# A nanobody against glutathione peroxidase

The target is glutathione peroxidase from Nitrobacteraceae, possibly a single domain: MTETIENPPLPDRLSVDPRSPYYNEAVLQRDVGIRFKGAEKSNVEEYCVSEGWVRVPAGAAKDRHGNPLLIKLSGEVEPYYRD

The starting nanobody, numbered sequentially along its chain, is: DVQLVESGGGLVQPGGSLRLSCAASGDISNIDAIGWYRQAPGKQRELVATISDSGDTAYADSVKGRFTISRDNAKNTVYLQMNSLRPEDTAVYYCNARVFRGGSDDIEYWGQGTLVTVSS

Predicted starting complex, target first:
Amino acid sequence: MTETIENPPLPDRLSVDPRSPYYNEAVLQRDVGIRFKGAEKSNVEEYCVSEGWVRVPAGAAKDRHGNPLLIKLSGEVEPYYRD
Amino acid sequence: DVQLVESGGGLVQPGGSLRLSCAASGDISNIDAIGWYRQAPGKQRELVATISDSGDTAYADSVKGRFTISRDNAKNTVYLQMNSLRPEDTAVYYCNARVFRGGSDDIEYWGQGTLVTVSS
């Protein structure tokens, strides 16, 4: 079956957290990759291209609700579709 | 290669304060975050606090409001100011430098550790 719908435009800011206003299921259903400072990064929880950051787990630590403790890393962000 | 040298540990009474230092040297240009972990006897090593190269911070819930992480970029040194110390803060404190790649692919460097003992 040939896909008839192209990938949606990658947003400036995207979060994997369904509670975030930047959550976007249509984009997240695709295979989204992130380059940060020119290198492929995985396990990125949120990115923003215009502000130049990614939010990533700070190791294995969790907050009081069991969610990963996150830290913001500043630098050049390039999201892309891997397909 | 990256070297991390901790200092500032010691014996302190409950309610007291200590400041730990971690001096980083070597190939440090790619380090995304430097932070502190601690390990008490019989316990797993746990994150205490970490600071990114841009100054964003994260703290374990157990130390929020009592500990402050900061950095001096000119000296390539990260500090942990520990206030209102409690006996449960007793542990070996390790400096950790991290290159974020994603989960298990992260590259980590560890210092030798500095002992903090909080006891009467």
């Amino acid at each position: 079956m040939t896909e008839t719908i192209e990938n949606p435009p990658l947003p400036d800011r995207l979060s994997v957290d369904p509670r975030s206003p930047y959550y976007n299921e249509a984009v997240l259903q695709r295979d989204v990759g992130i380059r940060f400072k020119g290198a492929e990064k995985s396990n990125v929880e949120e990115y923003c291209v215009s502000e130049g950051w990614v939010r990533v787990p700070a190791g294995a630590a969790k907050d009081r609700h069991g969610n990963p403790l996150l830290i913001k890393l500043s630098g050049e962000v390039e999201p892309y579709y891997r397909d | 290669d990256v070297q991390l040298v901790e200092s500032g540990g010691g014996l302190v009474q409950p309610g007291g304060s200590l400041r730990l230092s971690c001096a980083a040297s070597g190939d440090i240009s790619n380090i995304d975050a430097i932070g502190w972990y601690r390990q008490a006897p019989g316990k797993q090593r746990e994150l205490v606090a970490t600071i990114s190269d841009s100054g964003d911070t994260a703290y374990a819930d157990s130390v929020k409001g009592r500990f402050t992480i900061s950095r001096d970029n000119a000296k390539n040194t990260v500090y942990l100011q520990m206030n209102s110390l409690r006996p449960e803060d007793t542990a070996v404190y390790y400096c950790n430098a991290r290159v974020f790649r994603g989960g298990s692919d992260d590259i980590e460097y560890w210092g030798q550790g500095t002992l903090v003992t909080v006891s009467s």

All structures and binding effects here are computed predictions rather than measurements.

## S52P and F100L

What happens when the binder takes proline in CDR2 and leucine in CDR3?

The variant is predicted to bind far more weakly, so the starting design stays. Ser52 originally rests against target Ile71 and hydrogen-bonds to the Lys72 backbone, while Phe100 lies against target Lys41, Val44, Val56 and Leu73. The variant cannot be placed reliably, and neither change can be blamed alone.

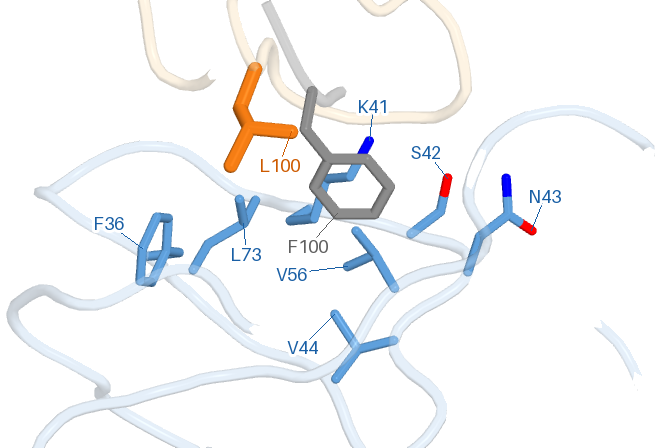
F100L is shown near target Phe36, Lys41, Val56 and Leu73, with the old side chain gray, the new one orange and target residues blue. Dashes in these pictures mark polar contacts in a single prediction; only those that persist from model to model count as bonds in the text.

## N30S and T50M

How do serine in CDR1 and methionine in CDR2 fare?

They give a better predicted binder, and both are kept. Thr50 only grazes target Ala58 and Ile71, whereas the longer Met50 settles against both. Ser30 gains a faint contact with target Lys37, and binder Phe100 leaves target Val44. Fuller hydrophobic packing at 50 plausibly helps, though the changes are not separated.

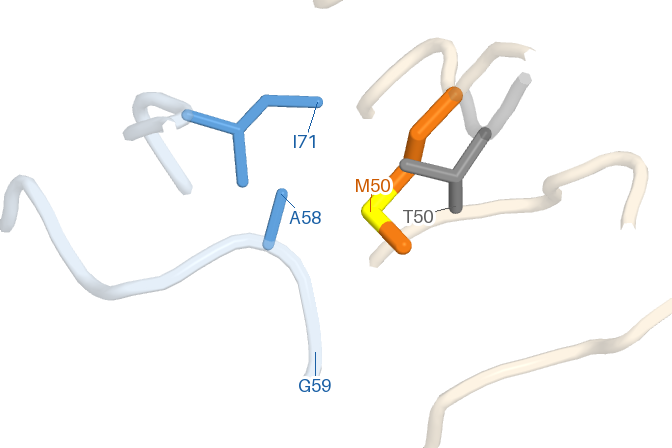
T50M appears beside target Ala58, Gly59 and Ile71.

## I51L and S52W

What follows from placing leucine and tryptophan side by side in CDR2?

Predicted binding is far weaker than for the best design so far, and both are dropped. No dependable arrangement of the complex emerges. Ile51 only brushes target Ile71, but Ser52 sits close against that strand, where tryptophan may not fit.

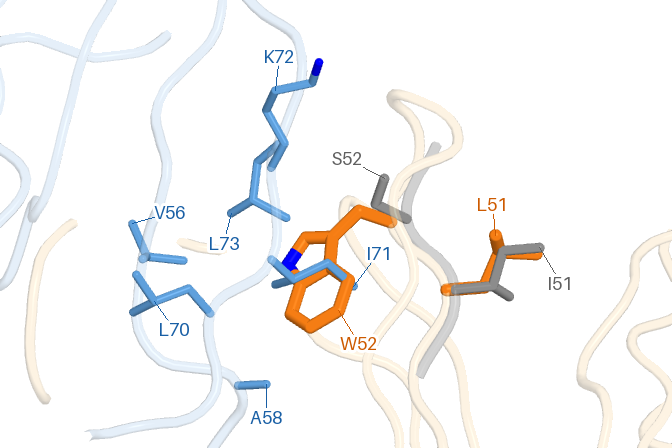
S52W and I51L are laid onto the earlier design's pose near target Ile71, Lys72 and Leu73.

## M50Y and D56W

What do two aromatic side chains do in CDR2?

They make a far poorer predicted binder and are discarded. Before the changes, Met50 covers target Ala58 and Ile71, while Asp56 lies along target Ile71 and Lys72 and hydrogen-bonds to the latter's backbone. The rings may crowd this surface, but the modelled complex is too uncertain to tell.

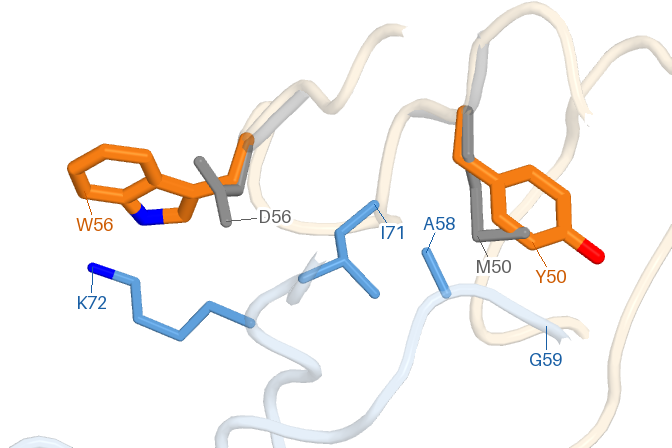
D56W and M50Y are laid onto the earlier design's pose beside target Ala58, Gly59, Ile71 and Lys72.

## T57D and F100M

How does the binder respond to aspartate at 57 and methionine at 100?

It is predicted to bind more weakly, so neither stays. Asp57 loses threonine's light touch on target Ile71. In the best design so far, Phe100 nestles against target Phe36, Ala39 and Lys41, whereas Met100 meets Lys41 and Leu73. A flexible chain may substitute poorly for the ring.

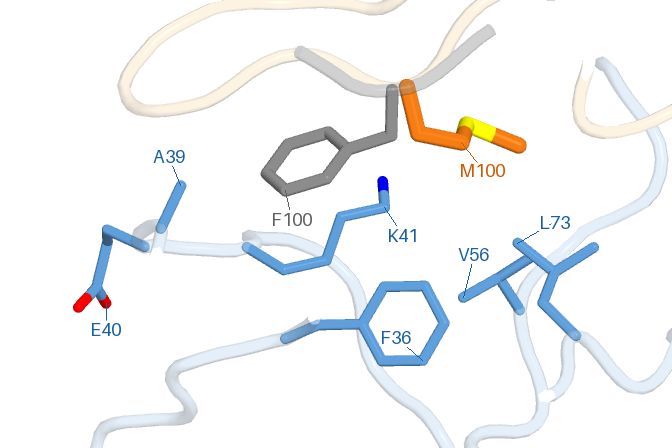
F100M is shown among target Phe36, Ala39, Lys41 and Leu73.

## M50Y

What does tyrosine at 50 do by itself?

The variant is a far poorer predicted binder, and Met50 remains. Tyrosine still lies against target Ala58 and Ile71, but binder Ser52 loses its hold on target Ile71 and Lys72. Binder Asp32 also loses its salt bridge to target Lys37, although Asp56 gains one to target Lys72. The rigid ring probably displaces the surrounding interface.

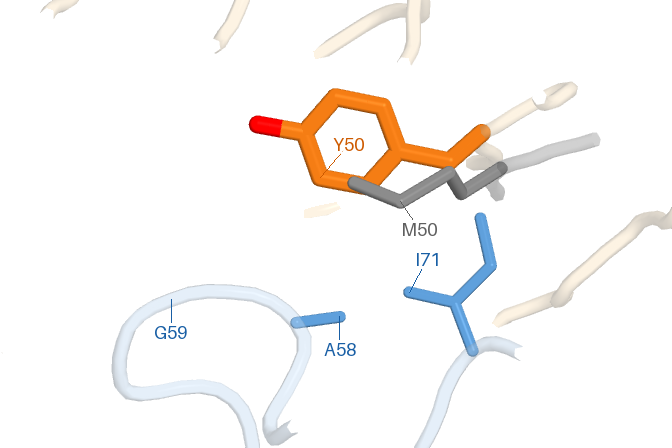
M50Y appears with target Ala58, Gly59 and Ile71.

## Y59I and E108Q

What comes of isoleucine at 59 in CDR2 and glutamine at 108 in CDR3?

This variant is predicted to bind more tightly and becomes the best design so far. Position 59 skims target Leu69 before and after, and 108 has no consistent target contact. Binder Ala58 gains packing against target Leu69, but the contacts do not clearly explain the improvement.

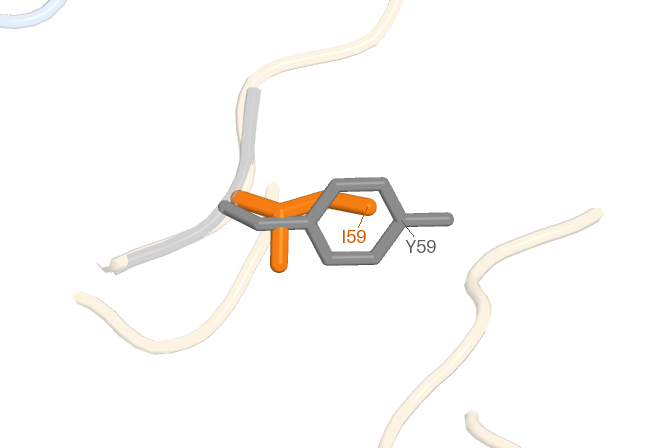
Y59I is shown with no target residue close enough to draw.

## F100A and S104T

How does CDR3 fare with alanine at 100 and threonine at 104?

Predicted binding weakens, and the changes are set aside. Ala100 only grazes target Phe36, Lys37 and Ala39, while position 104 trades a faint contact with target Ser42 for one with Glu40. Losing the ring's packing is the likelier cause.

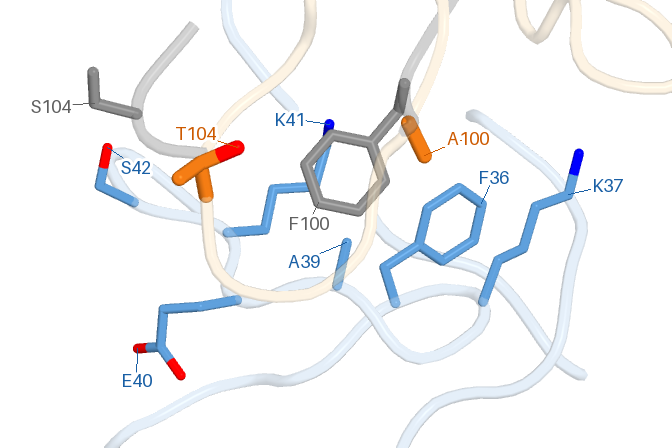
F100A and S104T are shown near target Phe36, Ala39, Glu40 and Ser42.

## G102Y

What if tyrosine replaces Gly102 in CDR3?

The result is a far poorer predicted binder, so glycine stays. Gly102 hardly reaches target Ala39, while tyrosine presses against Ala39 and Glu40. Elsewhere, binder Phe100 gains packing, but Asp32 loses target Leu73 and Asp56 loses target Ile71. The added side chain may reshape the loop at the wider interface's expense.

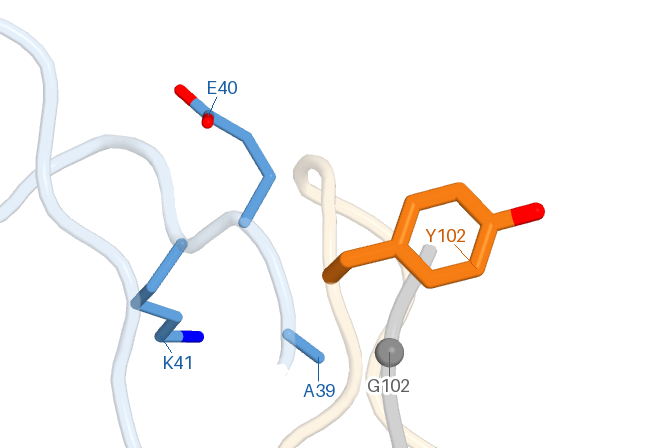
G102Y appears beside target Ala39, Glu40 and Lys41.

## D32E and D106N

What is the effect of lengthening a CDR1 acid while neutralizing one in CDR3?

Predicted binding is about the same, and the pair is not adopted. Asp32 pairs with target Lys37, and Asp106 with target Lys41. In the variant, Glu32 takes over Lys41 and binder Asp53 picks up Lys37. Both lysines keep an acidic partner, which may explain the even result.

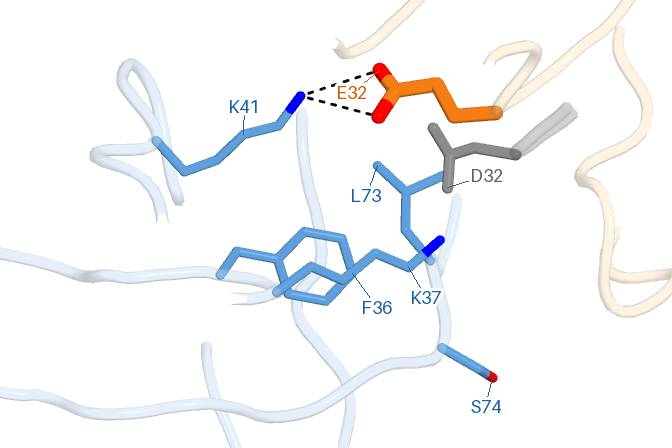
D32E is shown with target Lys37, Lys41 and Leu73.

## S54E and D56N

What happens when a negative charge moves from 56 to 54 in CDR2?

The variant is predicted to bind more weakly and is dropped. Glu54 touches target Ser74 without serine's hydrogen bond. Asn56 keeps its bond to the target Lys72 backbone but leaves Ile71, and binder Ser52 loses both target residues. CDR2 seems to sit less snugly along the strand.

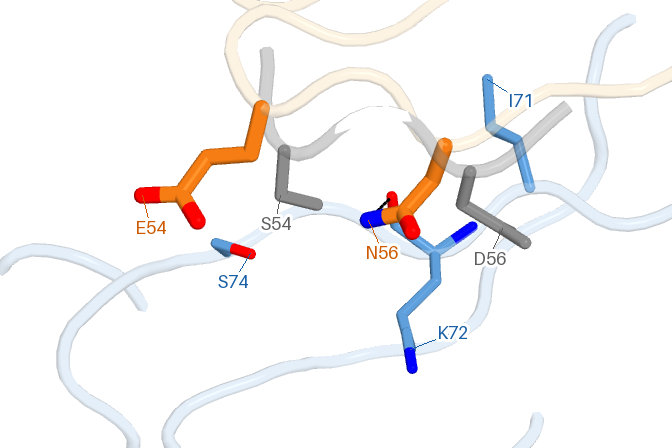
D56N and S54E appear along target Ile71, Lys72 and Ser74.

## S54D and G102S

How do aspartate at 54 and serine at 102 compare with the best design so far?

They yield a poorer predicted binder and are not kept. Asp54 retains the hydrogen bond to target Ser74, and Ser102 lightly touches target Ala39 and Glu40. Binder Asp56 loses its packing against target Ile71, which may matter, but the contacts single out neither change.

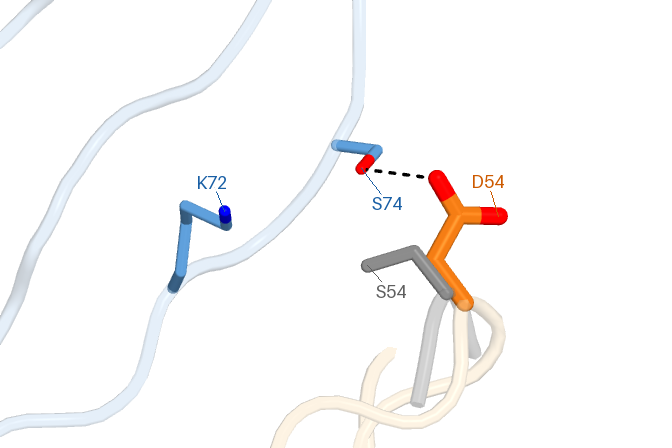
S54D is shown beside target Lys72 and Ser74.

## D32H

What does histidine do at 32 in CDR1?

It weakens predicted binding, so Asp32 stays. Histidine still rests on target Leu73 but forms no salt bridge with Lys37. Binder Asp53 takes up that lysine, apparently without making up the loss, which suggests that an acid at 32 is itself useful.

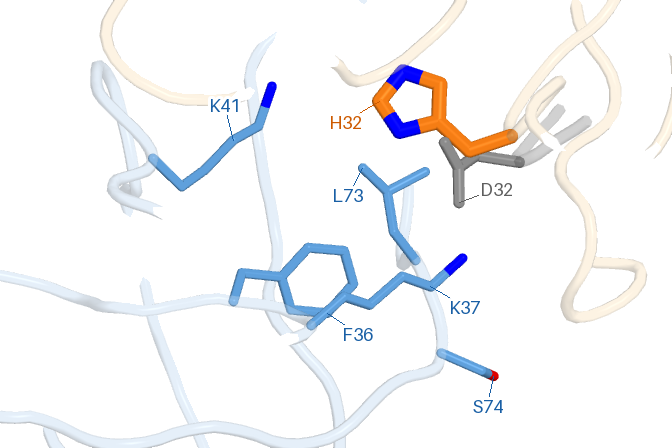
D32H appears near target Lys37, Lys41 and Leu73.

## D53N

What if Asp53 in CDR2 becomes its neutral amide?

The variant is predicted to bind more tightly, and Asn53 is carried forward. Aspartate scarcely meets target Ser74, whereas asparagine lies against it and hydrogen-bonds to its backbone, possibly because an amide can donate a hydrogen bond. Binder Ser54 switches its bond from target Ser74 to the Lys72 backbone, and the backbones of binder Ser30 and Phe100 gain bonds to target Lys37.

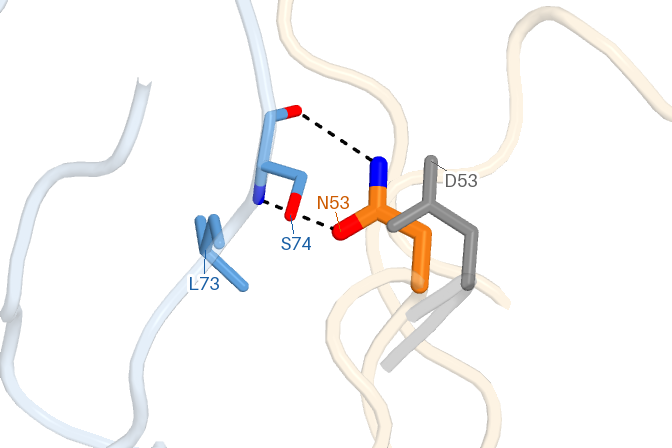
D53N is shown with target Leu73 and Ser74.

## F100L

How does leucine at 100 fare as the only change?

It makes a poorer predicted binder, and Phe100 is retained. Leucine still contacts target Phe36 and Lys41 but misses Ala39, and the backbone bonds from binder positions 30 and 100 to target Lys37 disappear. The broad ring probably fills this site better than a branched chain.

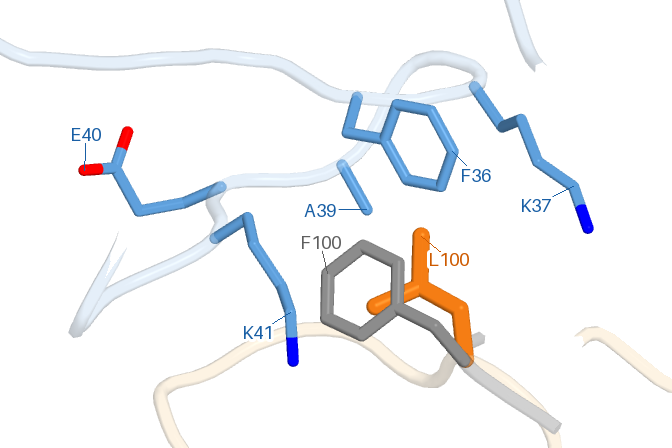
F100L appears among target Phe36, Lys37, Ala39 and Lys41.

## M50T and N53D

What happens when positions 50 and 53 return to their starting residues?

Predicted binding is weaker, so Met50 and Asn53 stay. Thr50 reaches target Ile71 but not target Ala58, and Asp53 loses the bond to the target Ser74 backbone. The backbone bonds to target Lys37 also vanish. New hydrogen bonds elsewhere apparently do not compensate.

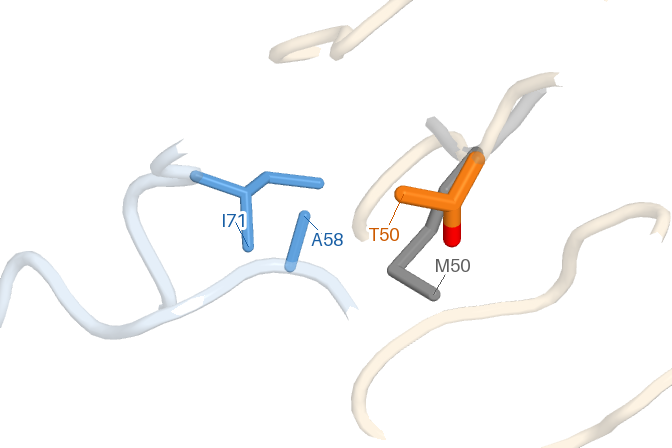
M50T is shown beside target Ala58 and Ile71.

## G102L

What does leucine do at 102 in CDR3?

The variant is predicted to bind far more weakly and is discarded. Unlike glycine, Leu102 lies against target Glu40 and bonds to it backbone to backbone. However, binder Leu47 leaves target Ala58, and binder Arg98 loses its bond to the target Pro57 backbone. As with tyrosine, the loop may need glycine's small size or flexibility.

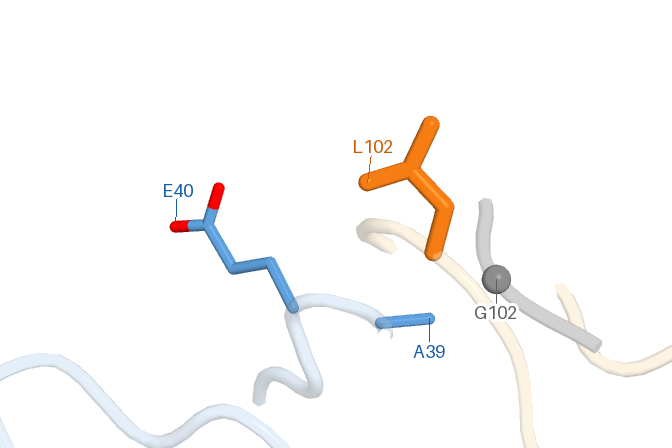
G102L appears next to target Ala39 and Glu40.

## D106N

What follows when Asp106 alone is neutralized?

The result is a far poorer predicted binder, so aspartate stays. The salt bridge to target Lys41 dwindles to a glancing contact. The same change is tolerated alongside D32E, probably because Glu32 supplies a replacement charge, although that variant also has Asp53.

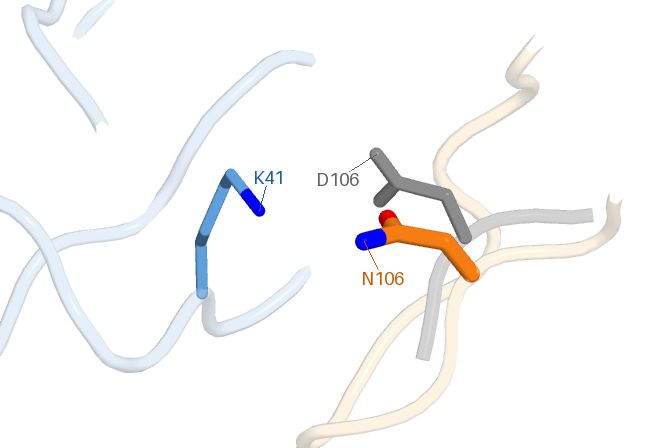
D106N is shown with target Lys41.

## The resulting design

The best design overall carries N30S, T50M, D53N, Y59I and E108Q. Its interface is confidently modelled, and it is predicted to bind far more tightly than the start.

Its sequence is: DVQLVESGGGLVQPGGSLRLSCAASGDISSIDAIGWYRQAPGKQRELVAMISNSGDTAIADSVKGRFTISRDNAKNTVYLQMNSLRPEDTAVYYCNARVFRGGSDDIQYWGQGTLVTVSS

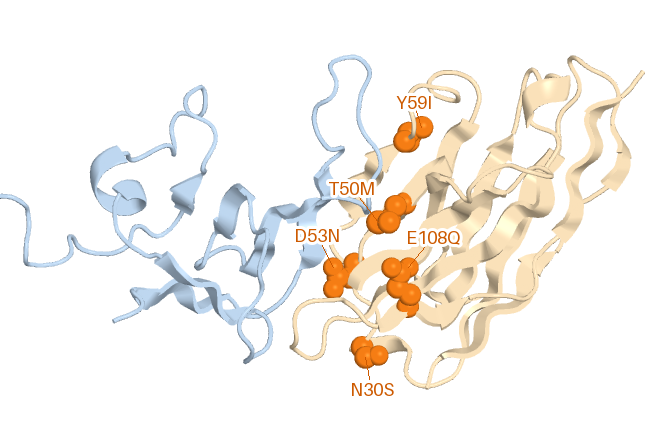
The whole final complex shows the target in pale blue and the binder in pale orange, with side chains that differ from the start as orange spheres.

## What this target wants from a binder

The predictions favor acidic partners for target Lys37 and Lys41, supplied by binder Asp32 and Asp106. They also favor phenylalanine at binder position 100, against target Phe36, Ala39 and Lys41.

In CDR2, they favor flexible, hydrophobic Met50 over target Ala58 and Ile71. Compact polar residues (Ser52, Asn53, Ser54 and Asp56) hydrogen-bond to the target backbone at Lys72 and Ser74. Binder Ser30, Ile59 and Gln108 arrive in favorable pairs, so their individual value is unknown.

The predictions argue against tyrosine at 50, smaller side chains at 100, replacing Gly102, and leaving target Lys41 without an acid. Proline or tryptophan at 52 and acids at 54 also look unfavorable, though each appears only alongside another change.